The target was the ArnR1-like winged helix-turn-helix domain-containing protein from candidate division MSBL1, possibly a single domain of it.

Target sequence: MARSRCEIVSDILETVKNENDCKKTTIIRLANLDWDMASKYLNDLDKDGFLESFEDESKGNEVFELSKKGKLLLKSLKKIRKICTIL

Starting nanobody, numbered sequentially along the chain: EVQLVESGGGLVQPGGSLRLSCVGSGRGVNNYSKGWYRQAPGQEPEFLARIYLSDRTVYADSVKGRFTISRDLAKSTVYLQMDYLKPEDTAVYYCNAYKKTLKLEAWGQGTQVTVSS

Co-folded model of the target and the binder:
């Protein structure tokens, strides 16, 4: 079964929350995405202010972190997912 | 477009304090990280502080412990509290809004801070 868009967003936000110095390749691997999916979701989530990318000074690699809005969204999505699991 | 307006600059004695404000407007202004820079005549702009969307902050070593960046999202306003001011803090202070993924950057017009006896 394919994941819903909300499940994919939840998996991305969870990965960014839990991983130090979270890179795009880490998100691809742990949220089970390909490059094109990751690019589209990350761009949309960044544009709307749920996460933010910046350059790691030591290596110049792009890293991601959750905004406060992104942390709130993740909490809501996890509550919904918990409810939907018991149905 | 994002627009930024600084205020709160002025003349202050050494050891004094000022709070600068940067009011943002425009679509998505609260989705940009905000920072403060300063520029003295004939010098390149110097980074001072930045607040990210997570509320994580970064400071230049030259101002750590004396300057504090904060924000009020409801007012779309970013602040720079400057304490223990020194004559070398004299400069024009600029607010900056930045979003790396969109290559978007906006600057305010600047506010003059003068620290003198």
């Amino acid at each position: 079964m394919a994941r819903s868009r909300c499940e994919i967003v939840s998996d991305i936000l969870e990965t960014v929350k839990n991983e130090n110095d979270c890179k795009k390749t880490t998100i691809i691997r742990l949220a089970n995405l390909d490059w094109d999916m990751a690019s589209k979701y990350l761009n949309d989530l960044d544009k709307d202010g749920f996460l933010e990318s910046f350059e790691d000074e030591s290596k110049g690699n792009e890293v991601f972190e959750l905004s406060k809005k992104g942390k709130l969204l993740l909490k809501s999505l996890k509550k919904i997912r918990k409810i939907c699991t018991i149905l | 477009e994002v627009q930024l307006v600084e205020s709160g600059g002025g003349l202050v004695q050494p050891g004094g304090s000022l709070r600068l404000s940067c009011v943002g407007s425009g679509r998505g202004v609260n989705n940009y990280s905000k920072g403060w820079y300063r520029q003295a005549p004939g010098q390149e702009p110097e980074f001072l502080a930045r607040i990210y969307l997570s509320d994580r902050t970064v400071y230049a070593d030259s101002v750590k412990g004396r300057f504090t960046i904060s924000r009020d999202l409801a007012k779309s306003t970013v602040y720079l509290q400057m304490d223990y001011l020194k004559p070398e803090d004299t400069a024009v202070y600029y607010c900056n809004a930045y979003k790396k993924t969109l290559k978007l950057e906006a600057w305010g017009q600047g506010t003059q801070v003068t620290v003198s006896s």

All structures and binding outcomes described here came from computational prediction, and none was measured.

The first mutant, p.Lys100Leu in CDR3 of the nanobody, was predicted to be neutral. The lysine had rested against Phe54 and Glu55 on a strand of the target, whereas the leucine touched only Phe54. Binder Ser54 also lost its nonpolar contact with target Glu65. A hydrophobic side chain beside the aromatic ring may have offset these losses, but there was no net gain, and the starting design remained the current lead.

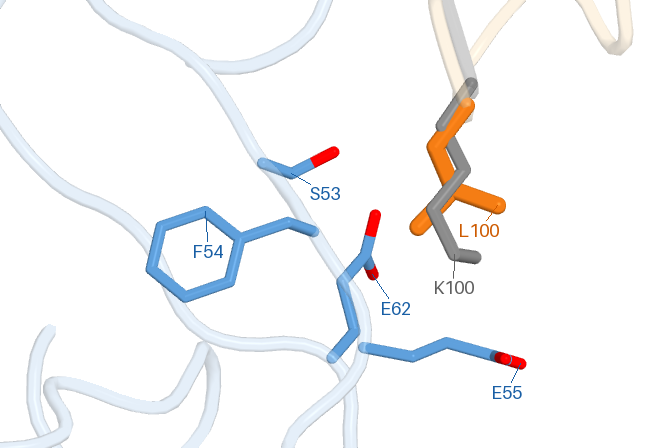
The p.Lys100Leu change beside target Ser53, Phe54, Glu55 and Glu62, with the old side chain in gray, the new one in orange and target residues in blue. The close-ups each come from a single predicted structure, whose polar contacts are dashed; the text goes by what most predictions agree on, which may be fewer bonds.

In CDR2, p.Asp55Gly came out behind in the prediction. The aspartate had lain against Lys68, on a target helix, and formed a salt bridge with it. Glycine, having no side chain, made no lasting contact with the target. The lost contact probably explained the decline, although added loop flexibility could have contributed. Asp55 was retained.

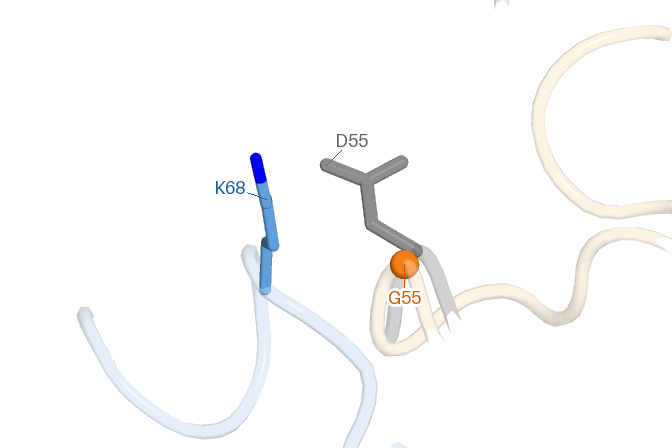
The p.Asp55Gly change and target Lys68.

The nearby change p.Leu53Phe was predicted to be severely damaging. The leucine had fitted against target Glu52 and Ser67, while its backbone made hydrogen bonds to Glu52 and to the backbone of Lys68. The mutant could not be placed reliably on the target, so its contacts were unknown. A plausible reading was that the larger, rigid ring did not fit where the main chains approached so closely. Leucine stayed.

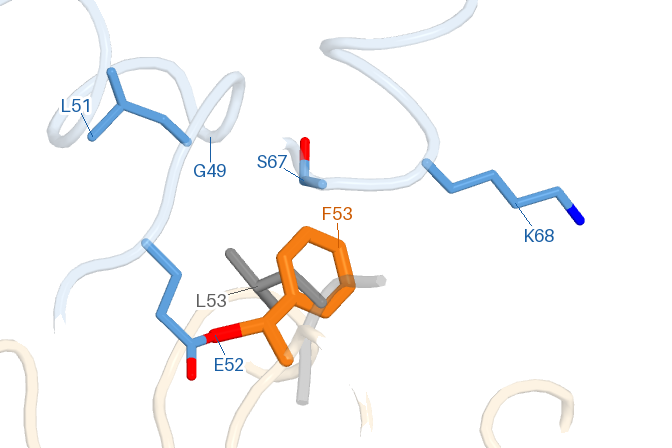
The p.Leu53Phe change among target Gly49, Leu51, Glu52, Ser67 and Lys68.

Predicted affinity rose with p.Ser33Gly, in CDR1. The serine had only grazed target Glu52, but the glycine formed a hydrogen bond to it through the backbone. Neighboring binder residues gained as well: Asn31 came against target Asp48 and hydrogen-bonded to its backbone, and Tyr52 reached target Phe54. Removing the side chain apparently let this part of the nanobody settle closer to the target. This mutant became the current lead.

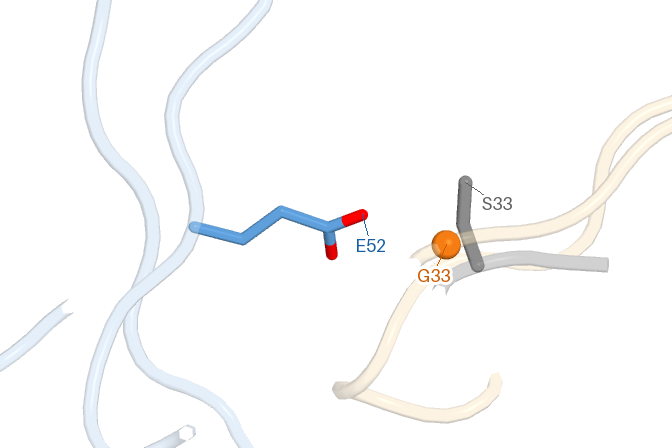
The p.Ser33Gly change and target Glu52.

At the same position, p.Gly33Glu was computed to be strongly unfavorable. In place of the backbone hydrogen bond, it put a carboxylate near that of target Glu52. Although binder Arg56 gained contact with target Phe54, Lys100 lost its own, and binder Thr101 lost its hydrogen bonds to target Ser53. Charge repulsion and added bulk seemed to have disturbed the interface as far away as CDR3. Gly33 was kept.

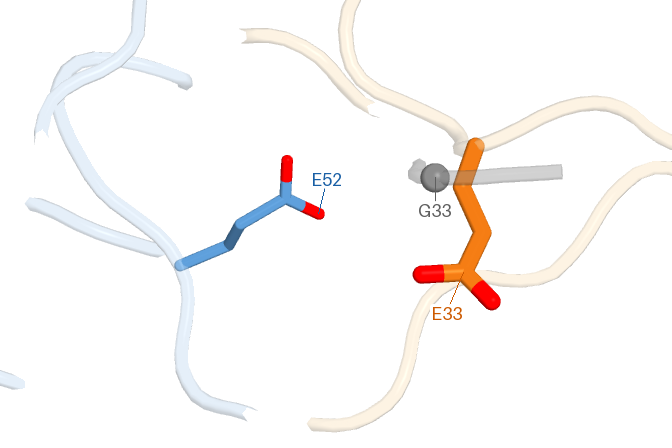
The p.Gly33Glu change next to target Glu52.

The CDR3 mutant p.Thr101Tyr came out ahead in the prediction. In the current lead, the threonine had touched target Asn43 and Asp46 and hydrogen-bonded to Ser53 and Glu62. Tyrosine gave up those side-chain hydrogen bonds but preserved the backbone bond to Ser53 and the contacts with Asn43 and Asp46. It also reached Leu42 and Phe64 and formed a hydrogen bond to Lys24. The ring thus spanned a partly hydrophobic surface between helix and strand, and covering that surface was the likely source of the gain. The change joined Gly33 in the current lead.

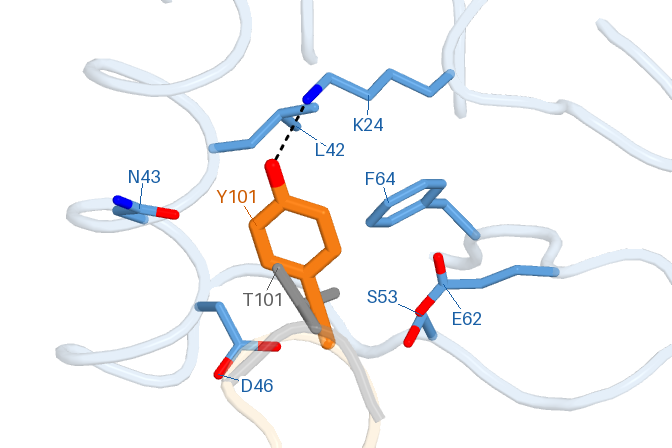
The p.Thr101Tyr change with target Lys24, Leu42, Asn43, Asp46, Ser53, Glu62 and Phe64.

Back in CDR2, predicted affinity fell sharply with p.Ser54Asp. The serine had been hydrogen-bonded to Glu65 on a target strand. Aspartate, which normally cannot donate a hydrogen bond, instead brought a negative charge up to the glutamate, and binder Leu53 lost contact with target Gly49. Trading an attraction for a repulsion probably accounted for the size of the fall, and the mutant was discarded.

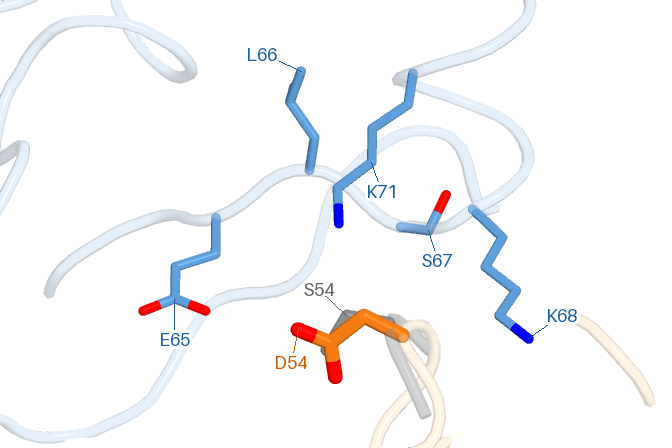
The p.Ser54Asp change near target Glu65, Leu66, Ser67, Lys68 and Lys71.

Another substitution there, p.Ser54Tyr, was predicted to be highly deleterious. The tyrosine lay against target Ser67 and made no hydrogen bond to Glu65. Binder Leu53 lost its main-chain bond with target Lys68, and a new bond from binder Lys99 to the backbone of target Lys47 evidently did not compensate. Since tyrosine is uncharged, repulsion could not be the only hazard at this position, which also appeared to need a small side chain. Ser54 again remained.

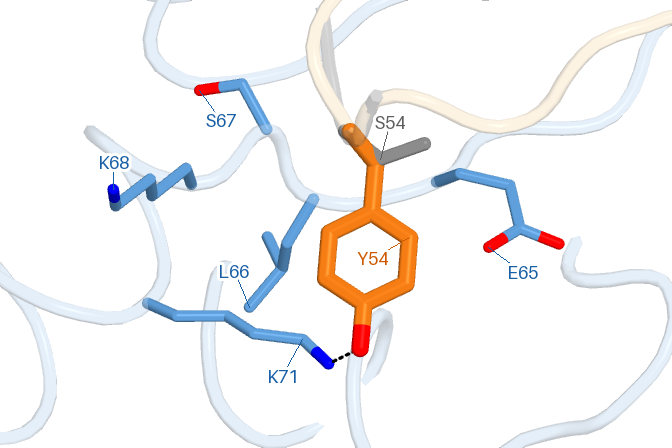
The p.Ser54Tyr change near target Glu65, Leu66, Ser67, Lys68 and Lys71.

The change p.Asp55Trp was predicted to be tolerated, with no clear gain or loss. Tryptophan gave up the salt bridge to target Lys68 but still lay against that residue, as an indole ring can along a lysine side chain. Taken with the glycine mutant, this suggested that contact with Lys68 mattered more than the negative charge itself. The current lead kept its aspartate.

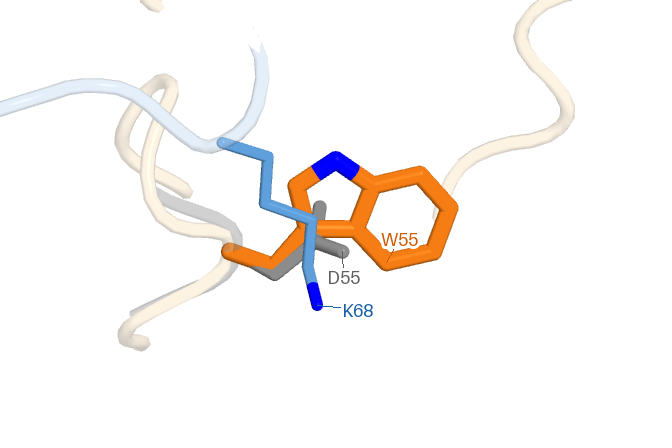
The p.Asp55Trp change and target Lys68.

In CDR3, p.Lys99Thr was computed to be unfavorable. The lysine had extended along Asp46 and Lys47 of a target helix, forming a salt bridge with Asp46 and a hydrogen bond to its backbone. The shorter, neutral threonine managed only a hydrogen bond to Asp46. Binder Arg50 gained a salt bridge with target Glu52, but Asn31 lost its bonds to target Lys69 and the Asp48 backbone. Both the reach and the charge of lysine probably suited this site, and it was retained.

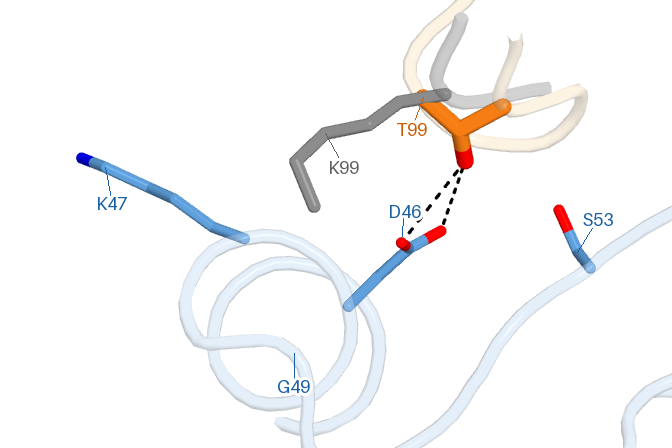
The p.Lys99Thr change with target Asp46, Lys47, Gly49 and Ser53.

The CDR2 mutant p.Tyr52Asp came out far behind in the prediction. The tyrosine ring had covered target Glu52 and Phe54, and with aspartate in its place no dependable binding arrangement emerged. The cause could only be inferred: the change removed a broad aromatic surface and brought a negative charge toward an already acidic strand. Tyr52 stayed in the current lead.

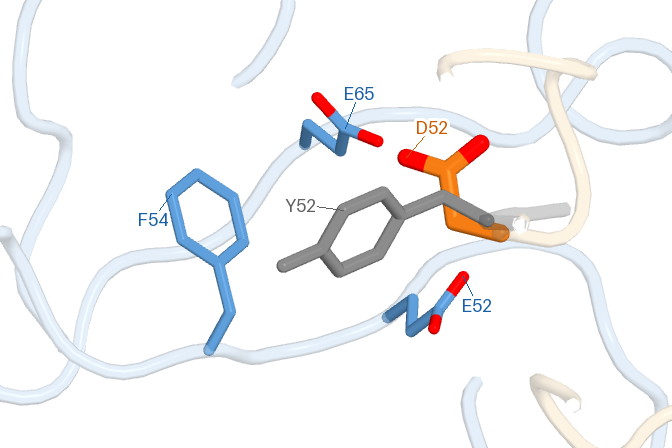
The p.Tyr52Asp change, superimposed on the earlier design's pose, with target Glu52, Phe54 and Glu65.

Predicted affinity held about level with p.Tyr101His. Like tyrosine, histidine contacted target Leu42, Asn43, Asp46 and Phe64 and bonded to Ser53 through its backbone. It lost the hydrogen bond to Lys24, but touched Glu62 and hydrogen-bonded to both Asn43 and Glu62. A ring over this surface therefore seemed more important than any particular polar partner. With no advantage to the swap, tyrosine was kept.

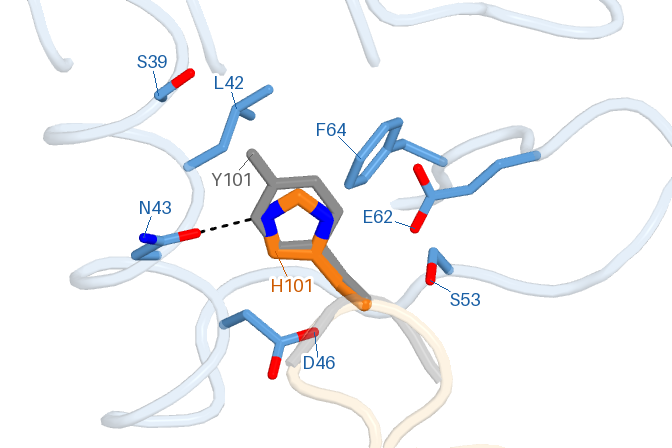
The p.Tyr101His change among target Ser39, Leu42, Asn43, Asp46, Ser53, Glu62 and Phe64.

The mutant p.Tyr101Ser was computed to be very unfavorable. Serine touched and hydrogen-bonded to target Asp46 alone, leaving Lys24, Leu42, Asn43, Ser53 and Phe64 without this partner. Binder Leu102 also lost contact with Asp46. Both small hydroxyl residues examined at position 101 had thus fared worse than tyrosine, supporting the inference that the site needed a ring to fill it. The current lead was unchanged.

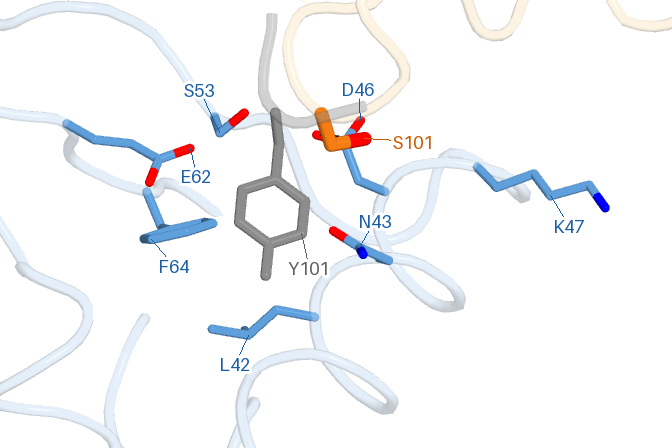
The p.Tyr101Ser change among target Leu42, Asn43, Asp46, Lys47, Ser53, Glu62 and Phe64.

Introduced again, now alongside Gly33 and Tyr101, p.Lys100Leu was predicted to be beneficial. In this background the lysine had contacted target Ser53, Phe54 and Glu55, and leucine kept these contacts while adding Glu62. The adjacent Tyr101 also came against Glu62, bonded to it through the backbone, and gained a hydrogen bond to target Asn43. Leucine may have helped seat the ring-bearing loop along the target strands. A change that had been neutral in the starting design thus depended on its context, and it was carried into the current lead.

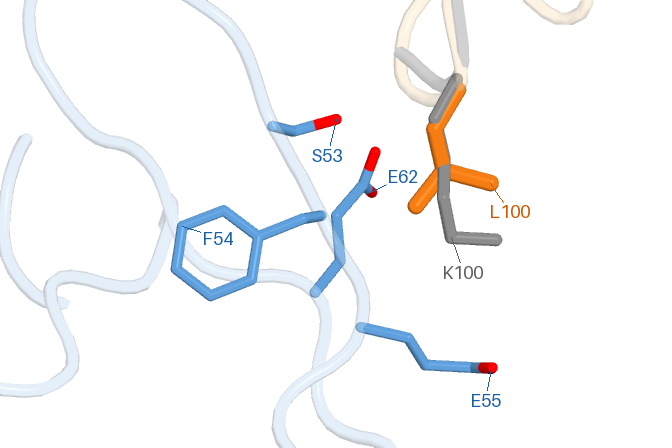
The p.Lys100Leu change beside target Ser53, Phe54, Glu55 and Glu62.

The conservative change p.Ser54Thr was predicted to be deleterious. Threonine touched target Glu65 but did not reproduce the hydrogen bond of serine, perhaps because its extra methyl group misaligned the hydroxyl. The penalty was milder than for aspartate or tyrosine, yet every replacement had lost that same bond. Serine was retained.

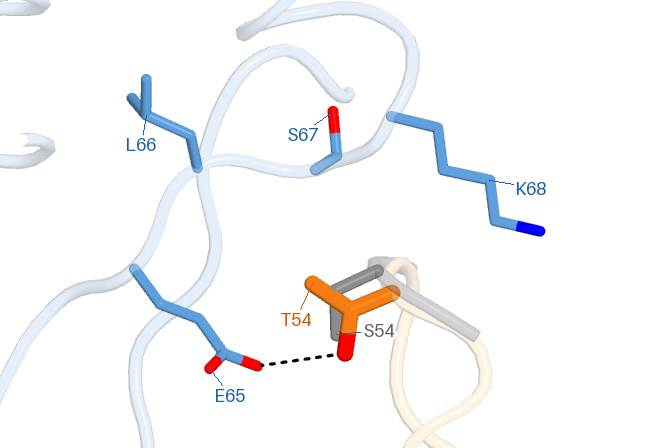
The p.Ser54Thr change near target Glu65, Leu66, Ser67 and Lys68.

In CDR3, p.Tyr98Phe was predicted to be neutral. The tyrosine had made only a marginal contact with target Glu52, and phenylalanine made no persistent one, so the hydroxyl appeared to contribute little. Binder Leu100 and Tyr101 no longer rested against target Glu62, without evident cost, which suggested that those contacts alone did not explain the earlier benefit of leucine. The change was not adopted.

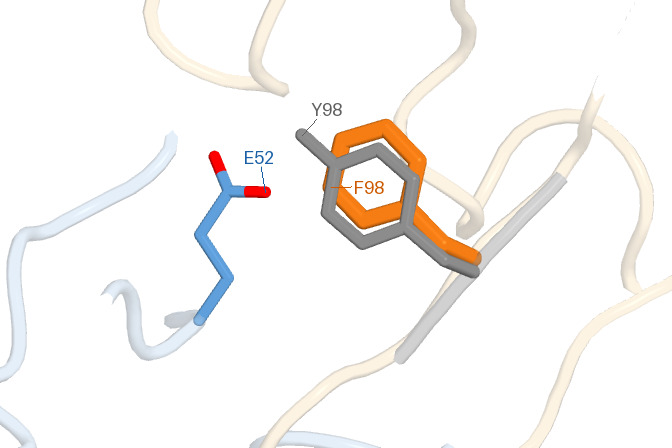
The p.Tyr98Phe change and target Glu52.

The best design overall was therefore p.Ser33Gly/p.Lys100Leu/p.Thr101Tyr. It came out far ahead of the starting nanobody in the prediction, and its interface was modelled with confidence.

Final sequence: EVQLVESGGGLVQPGGSLRLSCVGSGRGVNNYGKGWYRQAPGQEPEFLARIYLSDRTVYADSVKGRFTISRDLAKSTVYLQMDYLKPEDTAVYYCNAYKLYLKLEAWGQGTQVTVSS

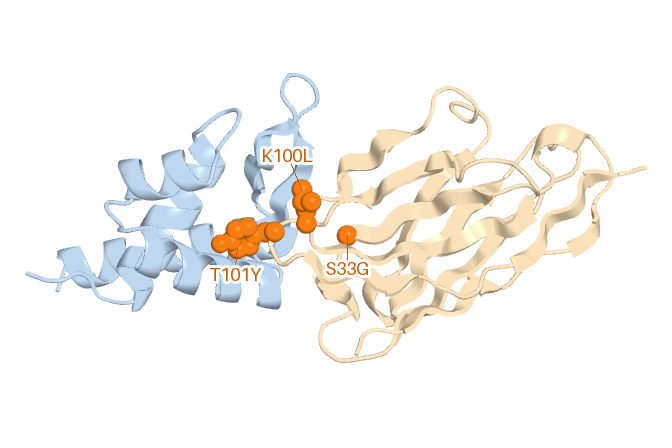
The final complex, with the target in pale blue, the binder in pale orange and the side chains that differ from the start as orange spheres.

Against this target, the predictions favored a CDR3 with an aromatic ring at position 101, tyrosine or histidine, covering target Leu42 and Phe64. Beside it they favored Leu100 against target Phe54, once Gly33 and Tyr101 were present, and a long, positive Lys99 for target Asp46. In CDR2 they favored Tyr52 over target Glu52 and Phe54, Leu53 with its backbone bonded to the target, Ser54 donating a hydrogen bond to Glu65, and a side chain at 55, acidic or aromatic, that reached Lys68. In CDR1, glycine was preferred at 33. Binder Asn31, Arg56 and Leu102 also contributed contacts but were never varied. The predictions disfavored acidic residues at 33, 52 and 54, which faced target glutamates, added bulk at 53 or 54, and shortened side chains at 55, 99 and 101.